The target is the sulfurtransferase of Buchnera aphidicola.

Target sequence: MKIFYKNFLDLRKSTCPDTIMFLRQKIRHIACKELLLVLSNDVSTKRDIPIFCYFMNHILVEYYICNTPYRYLLQK

Starting nanobody, numbered sequentially along the chain: QVQLVESGGALVQPGGSLRLSCAASGRTSSINVMRWYRQAPGKEREWVAYIRRGGNTILYEDSVKGRFTISRDDARNTVYLQMNSLKPEDTAVYYCAADIVTRSSFEQYWGQGTQVTVSS

Nothing here is measured in a lab: the structures are predicted, and each effect is judged by how the prediction model scores the interface.

Round 1 makes three mutations in the binder: V33I in CDR1, and D99E and Q108V in CDR3. V33 rests against target Y54, D99 has no stable partner, and Q108 grazes target Y63. The variant outperforms the start in silico and becomes the baseline. I33 stays on Y54 and V108 remains marginal, but E99 now hydrogen bonds to Y63, plausibly because its extra methylene gives the carboxylate enough reach. Binder L59 also trades target Q75 for V61, and binder W47 loses a backbone hydrogen bond to target E62. The E99 bond is an appealing explanation, but the three mutations share the credit.

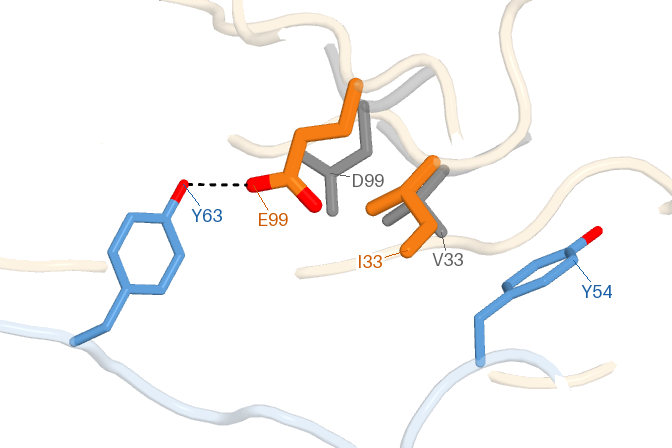
V33I and D99E beside target Y54 and Y63, with old side chains gray, new ones orange and target residues blue. The close-ups each come from a single predicted structure, whose polar contacts are dashed; the description keeps to bonds found in a majority of the models.

Round 2 pairs N32S in CDR1 with V101I in CDR3. N32 both touches and hydrogen bonds to target Y54, while V101 lies against I51 and Y54 on the target's helix. The pair is superior by the score and is carried forward into the baseline. S32 keeps the packing without the hydrogen bond, I101 keeps both partners, and binder R52 gives up a bond to the backbone of target H58. The larger isoleucine may fill this hydrophobic patch better, though its contribution cannot be separated from the serine's.

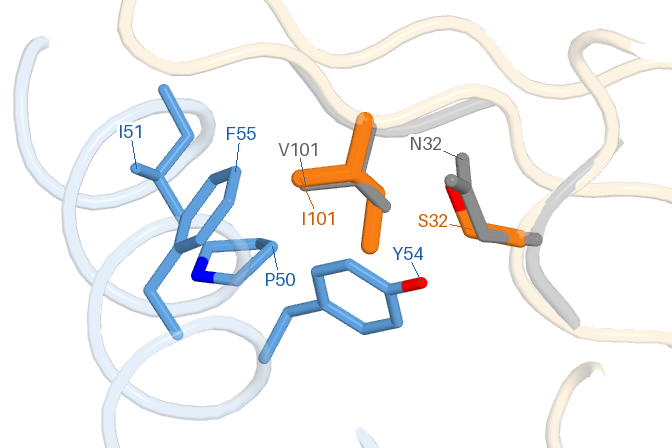
V101I and N32S with target P50, I51, Y54 and F55.

Round 3 tries G54D in CDR2 and S104T in CDR3. The glycine makes no lasting contact, and the serine only brushes target R47 and I51. The result is about level with the baseline, which stays. Binder D54 lies against target Y54 and hydrogen bonds to it, T104 is as peripheral as the serine was, and binder L59 loses target V61. The gain and loss may cancel, or both may matter little.

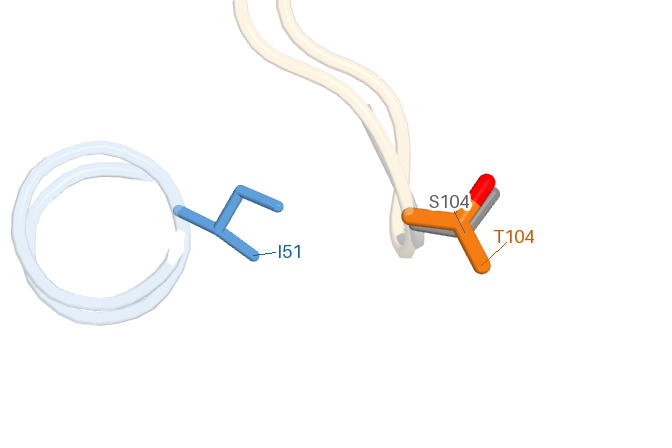
S104T next to target I51.

Round 4 combines G54D and S104T with N56G in CDR2. Neither G54 nor N56 holds the target steadily, and S104 sits at the fringe of target R47 and I51. By the score, little changes. D54 again hydrogen bonds to target Y54, while G56 and T104 find nothing new. No contact is lost elsewhere this time, which suggests that the added bond is itself worth little, as often happens when water can satisfy the same groups.

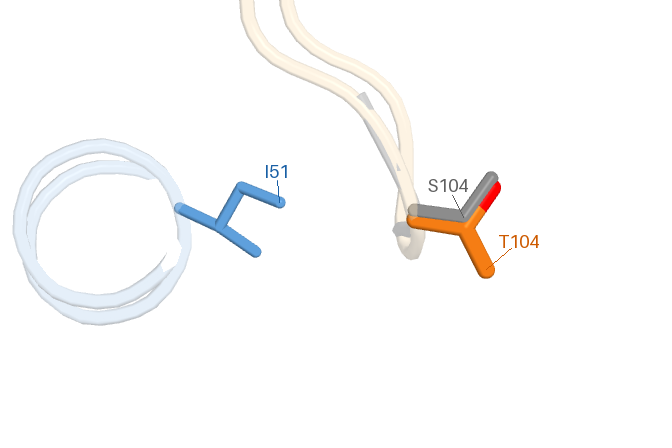
The S104T site, with target I51 drawn.

Round 5 introduces R35F in CDR1 and S105Y in CDR3. R35 hydrogen bonds to the backbone of L60 and V61 in a target strand, whereas S105 skims target R47 and I51. This variant underperforms badly in silico, and the model cannot place it on the target with confidence. Phenylalanine has no side-chain donor to offer that backbone, a likely cause, although the bulky tyrosine may contribute.

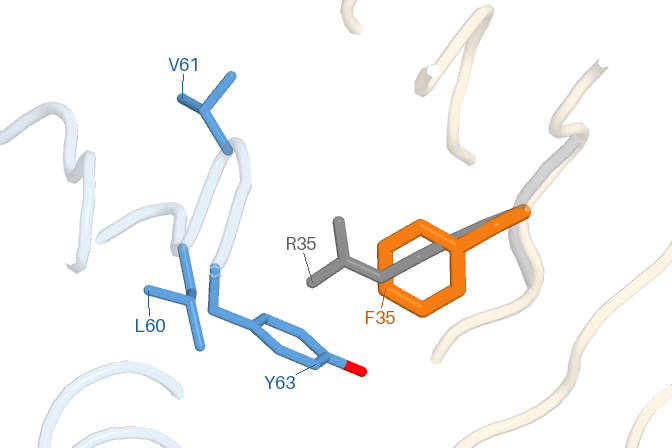
R35F, superimposed on the baseline pose, with target L60, V61 and Y63.

Round 6 takes just N56G and S104T, changing an asparagine with no regular partner and a serine in glancing contact with target R47 and I51. The design roughly ties the baseline. G56 remains unengaged and T104 retains the same light touch, so both positions seem to tolerate these substitutions without profiting from them.

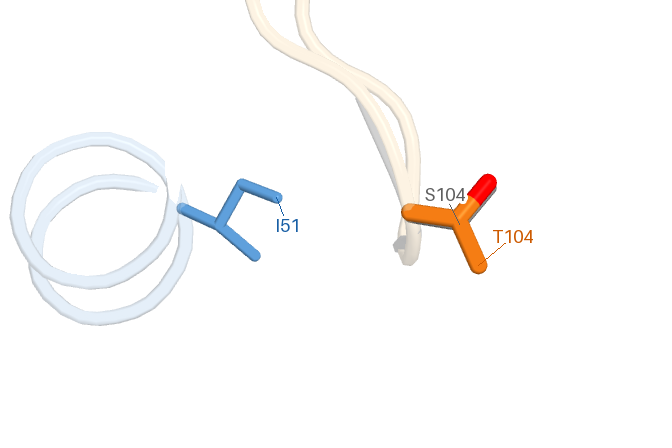
Binder mutation S104T near target I51.

Round 7 makes G54D and N56G, at two CDR2 positions that lack persistent target contacts. Again the score is essentially unmoved. The hydrogen bond from D54 to target Y54 reappears, and G56 adds no contact. With S104 left alone here, it seems unlikely that the threonine is masking a benefit in round 4.

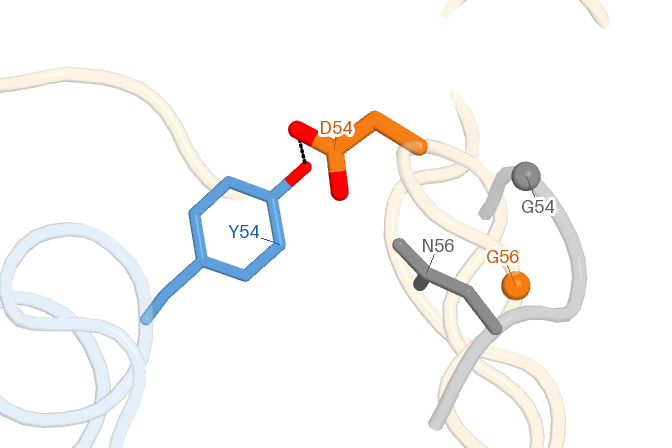
G54D and N56G with target Y54.

Round 8 brings together the reversion S32N, T57L in CDR2 and S105F. S32 sits against target Y54, T57 against target I59, and S105 at the margin of target R47 and I51. The combination is inferior by the score. N32 recovers its hydrogen bond to Y54, L57 still meets I59, F105 merely grazes I51, and binder L59 loses target V61. Restoring a hydrogen bond evidently does not ensure a better design. The cost may lie in adding hydrophobic bulk that finds no new partner, or in the reversion itself.

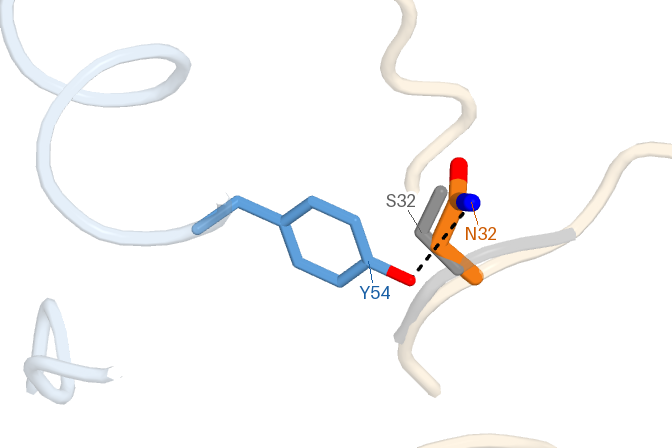
S32N alongside target Y54.

Round 9 alters CDR3 with R103H, S104Y and F106L. R103 leans on target F55, S104 brushes target R47 and I51, and F106 nestles against target R47, P50 and Y63. In silico, the variant underperforms by a wide margin. H103 keeps F55 and Y104 stays peripheral, while L106 holds R47 and P50 but no longer reaches Y63. New contacts from binder E46 and E61 to target M1, and from binder I101 to F55, do not compensate. The phenylalanine ring probably matters because it spans the target's helix and strand, though the other two mutations could share the blame.

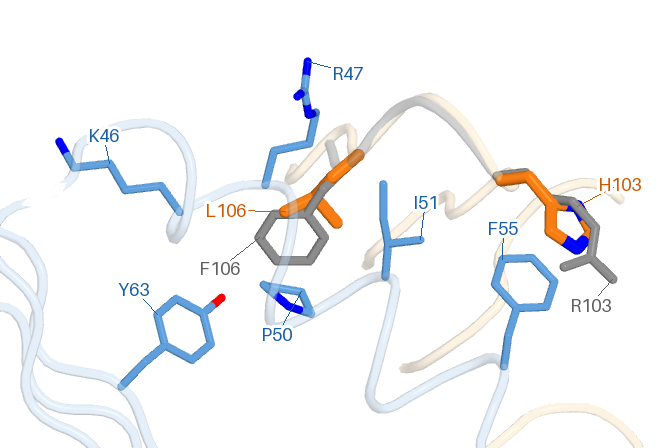
F106L and R103H among target K46, R47, P50, I51, F55 and Y63.

Round 10 couples G54D with I58T, both in CDR2, where neither original residue consistently meets the target. The outcome is comparable to the baseline, and neither mutation is kept. D54 forms its familiar bond to target Y54, T58 stays out of the interface, and binder T57 loses its contact with target I59. That particular contact may therefore be a modest contributor.

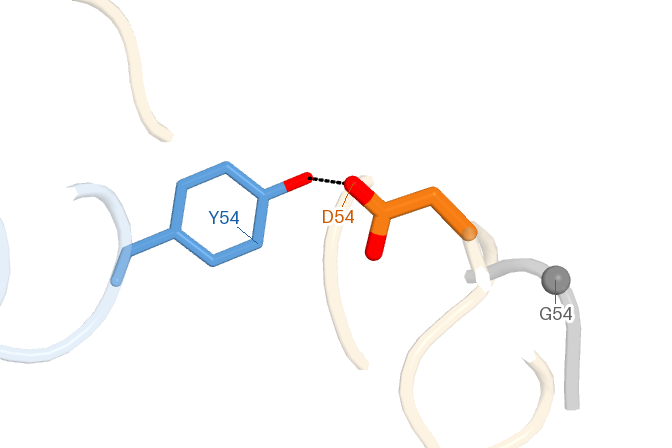
G54D beside target Y54.

Round 11 puts in I33W and E99F. I33 lies against target Y54, and E99 hydrogen bonds to target Y63. The design is far inferior by the score, with no reliable docking arrangement predicted. Tryptophan may be too large for the space beside Y54, and phenylalanine cannot replace the carboxylate as a hydrogen bond acceptor. Either could be enough to upset the fit.

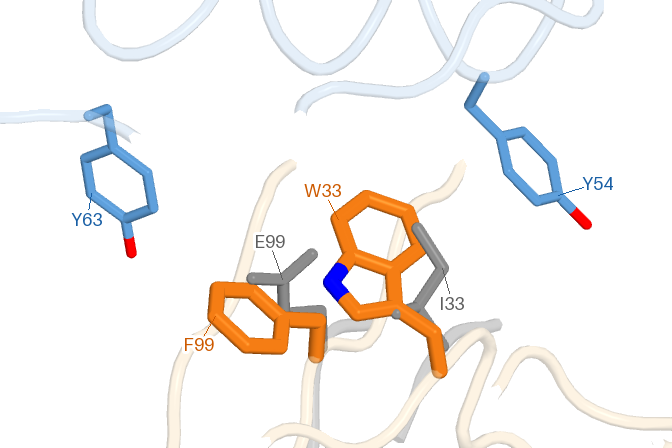
I33W and E99F with target Y54 and Y63.

Round 12 tests S32M, R52F and S104Q. S32 touches target Y54, and S104 skirts target R47 and I51. R52, in CDR2, lies along Y54 and hydrogen bonds both to its backbone and to target N57. The variant underperforms severely in silico, and its placement is too uncertain to read contacts from. A phenyl ring might mimic the arginine's packing but cannot supply its hydrogen bonds, making R52F the leading suspect among the three.

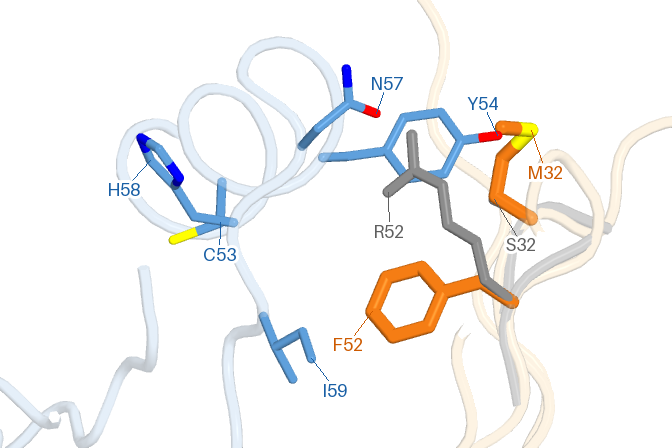
R52F and S32M, overlaid on the baseline pose, with target C53, Y54, N57, H58 and I59.

Round 13 consists of R35Q, T57L and S104G. R35 bonds to the target backbone at L60 and V61, T57 contacts target I59, and S104 lightly touches target R47 and I51. By the score this design is greatly inferior, and no trustworthy complex emerges. Glutamine can donate hydrogen bonds, but it is shorter than arginine and uncharged. Together with round 5, this suggests that position 35 needs arginine's reach or charge, with the caveat that both replacements come with other mutations.

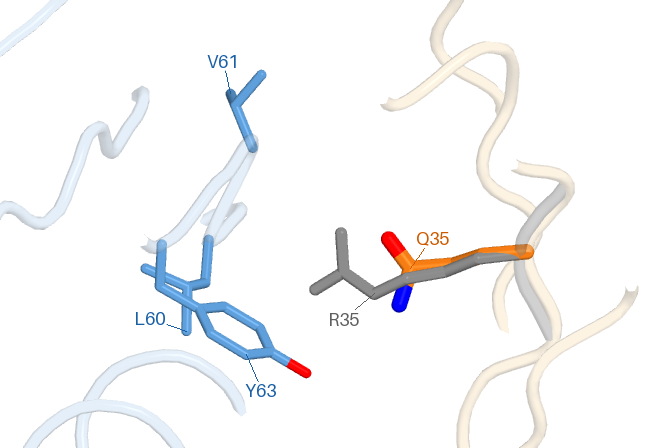
R35Q, placed on the baseline pose, with target L60, V61 and Y63.

Round 14 applies Y50E in CDR2 along with E99H and F106S. Y50 rests on target I59, E99 bonds to target Y63, and F106 covers target R47, P50 and Y63. The result underperforms heavily in silico, leaving the binder without a convincing position. Replacing two aromatic rings with polar groups probably removes much of the hydrophobic contact, and both of Y63's main partners change at once. The individual costs cannot be told apart.

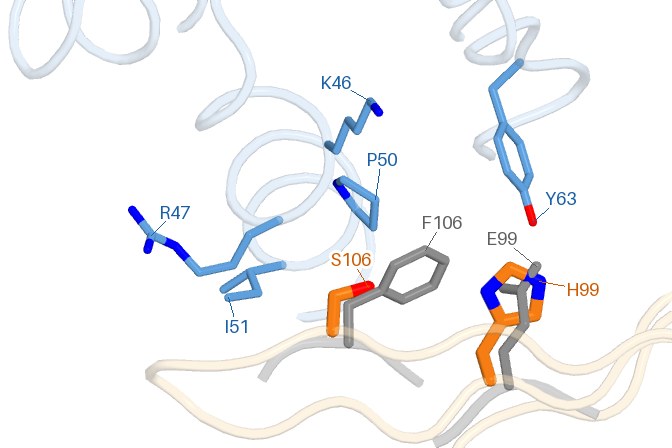
F106S and E99H with target K46, R47, P50, I51 and Y63.

Round 15 joins G55S in CDR2 to S104T. G55 has no settled contact, and S104 just reaches target R47 and I51. The variant performs on a par with the baseline and is not retained. S55 gains no partner and T104 stays at the rim, consistent with small changes outside the core of the interface having little effect.

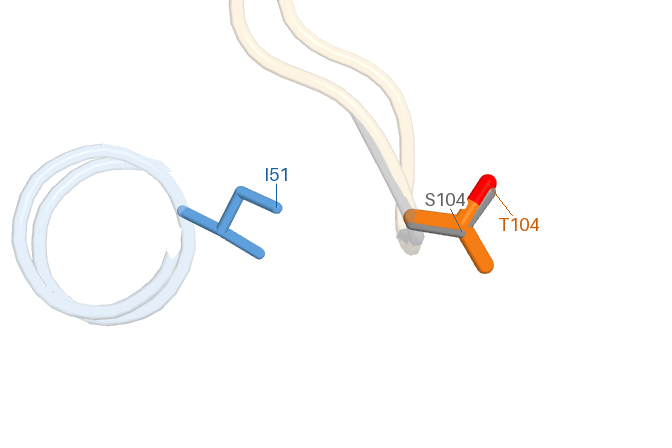
S104T shown with target I51.

Round 16 substitutes two valines, S32V and R52V. Both original residues touch target Y54, and R52 also hydrogen bonds to its backbone and to target N57. This pair is markedly inferior by the score. V32 still meets Y54, but V52 has no stable contact, the binder shifts on the target, and binder I33 comes away from Y54. As in round 12, position 32 changes too, but the pattern suggests that the long arginine holds the binder in register.

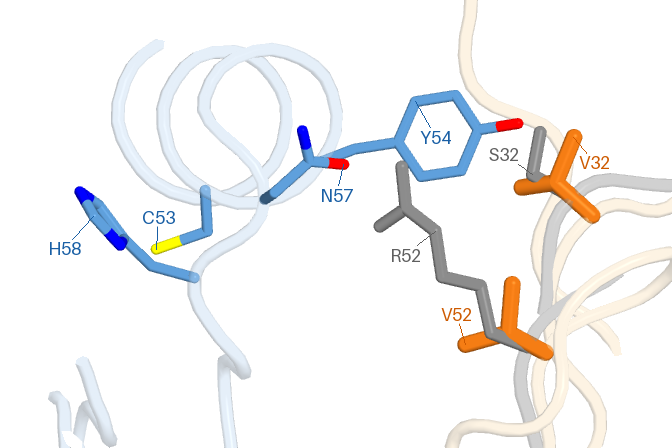
R52V and S32V with target C53, Y54, N57 and H58.

Round 17 makes S105V and V108F in CDR3. S105 grazes target R47 and I51, and V108 is only just in contact with target Y63. The design underperforms the baseline in silico. V105 retains a faint contact with I51 alone, while F108 now sits properly against Y63. The contacts do not readily explain the decline.

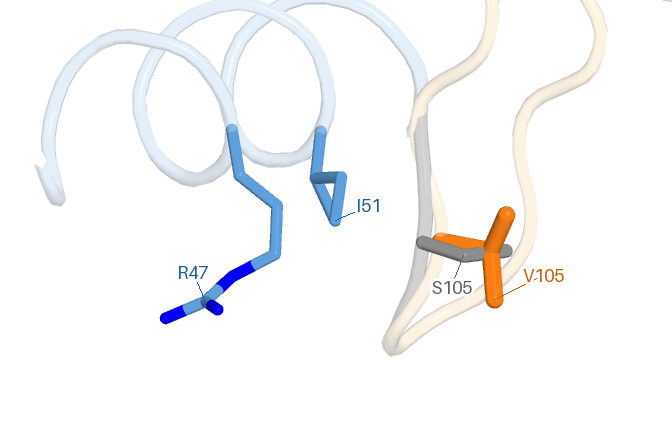
S105V near target R47 and I51.

The best design overall is the baseline from round 2, carrying N32S, V33I, D99E, V101I and Q108V. It is far superior to the start by the score, and its interface is predicted with moderate confidence.

Its sequence: QVQLVESGGALVQPGGSLRLSCAASGRTSSISIMRWYRQAPGKEREWVAYIRRGGNTILYEDSVKGRFTISRDDARNTVYLQMNSLKPEDTAVYYCAAEIITRSSFEVYWGQGTQVTVSS

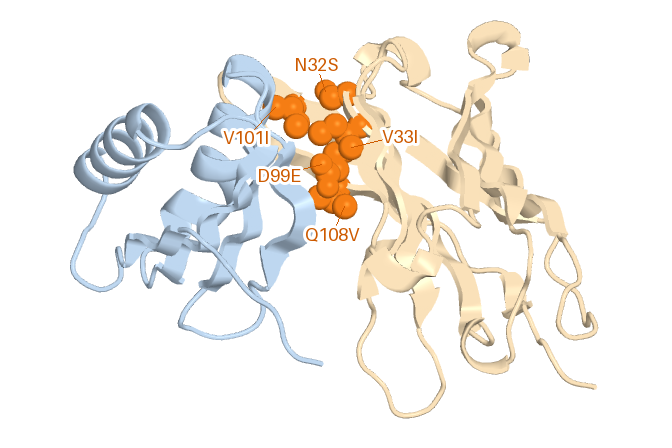
The whole final complex, with the target pale blue, the binder pale orange and side chains that differ from the start as orange spheres.

The predictions favor a binder that grips both the target's helix and the neighboring strand. On the helix, target Y54 is the hub, surrounded by binder S32, I33, R52 and I101. The preferred combination is a small residue at 32, isoleucines at 33 and 101, and an arginine at 52 that can bond to the Y54 backbone and target N57. Binder I101 also covers target I51, and R103 rests on target F55.

Along the strand, the favored side chains are an arginine at binder position 35 for the backbone of target L60 and V61, and a glutamate at 99 long enough to reach target Y63. An aromatic ring at 106 links Y63 to target R47 and P50. Binder Y50 and T57 cover target I59, binder L59 meets target V61, and framework W47 contacts V61 and bonds to target E62, although none of these is tested alone.

The predictions argue against replacing R35 or R52, shrinking F106, or crowding positions 33 and 99 with aromatics, bearing in mind that each warning comes from combined mutations. Every variant that enlarges S105 also fares worse, so serine is the safer choice there. The modest changes tried at binder positions 54, 55, 56 and 58, like S104T, are tolerated but bring no gain, and an extra hydrogen bond or contact at the rim is not by itself a reason to expect tighter binding.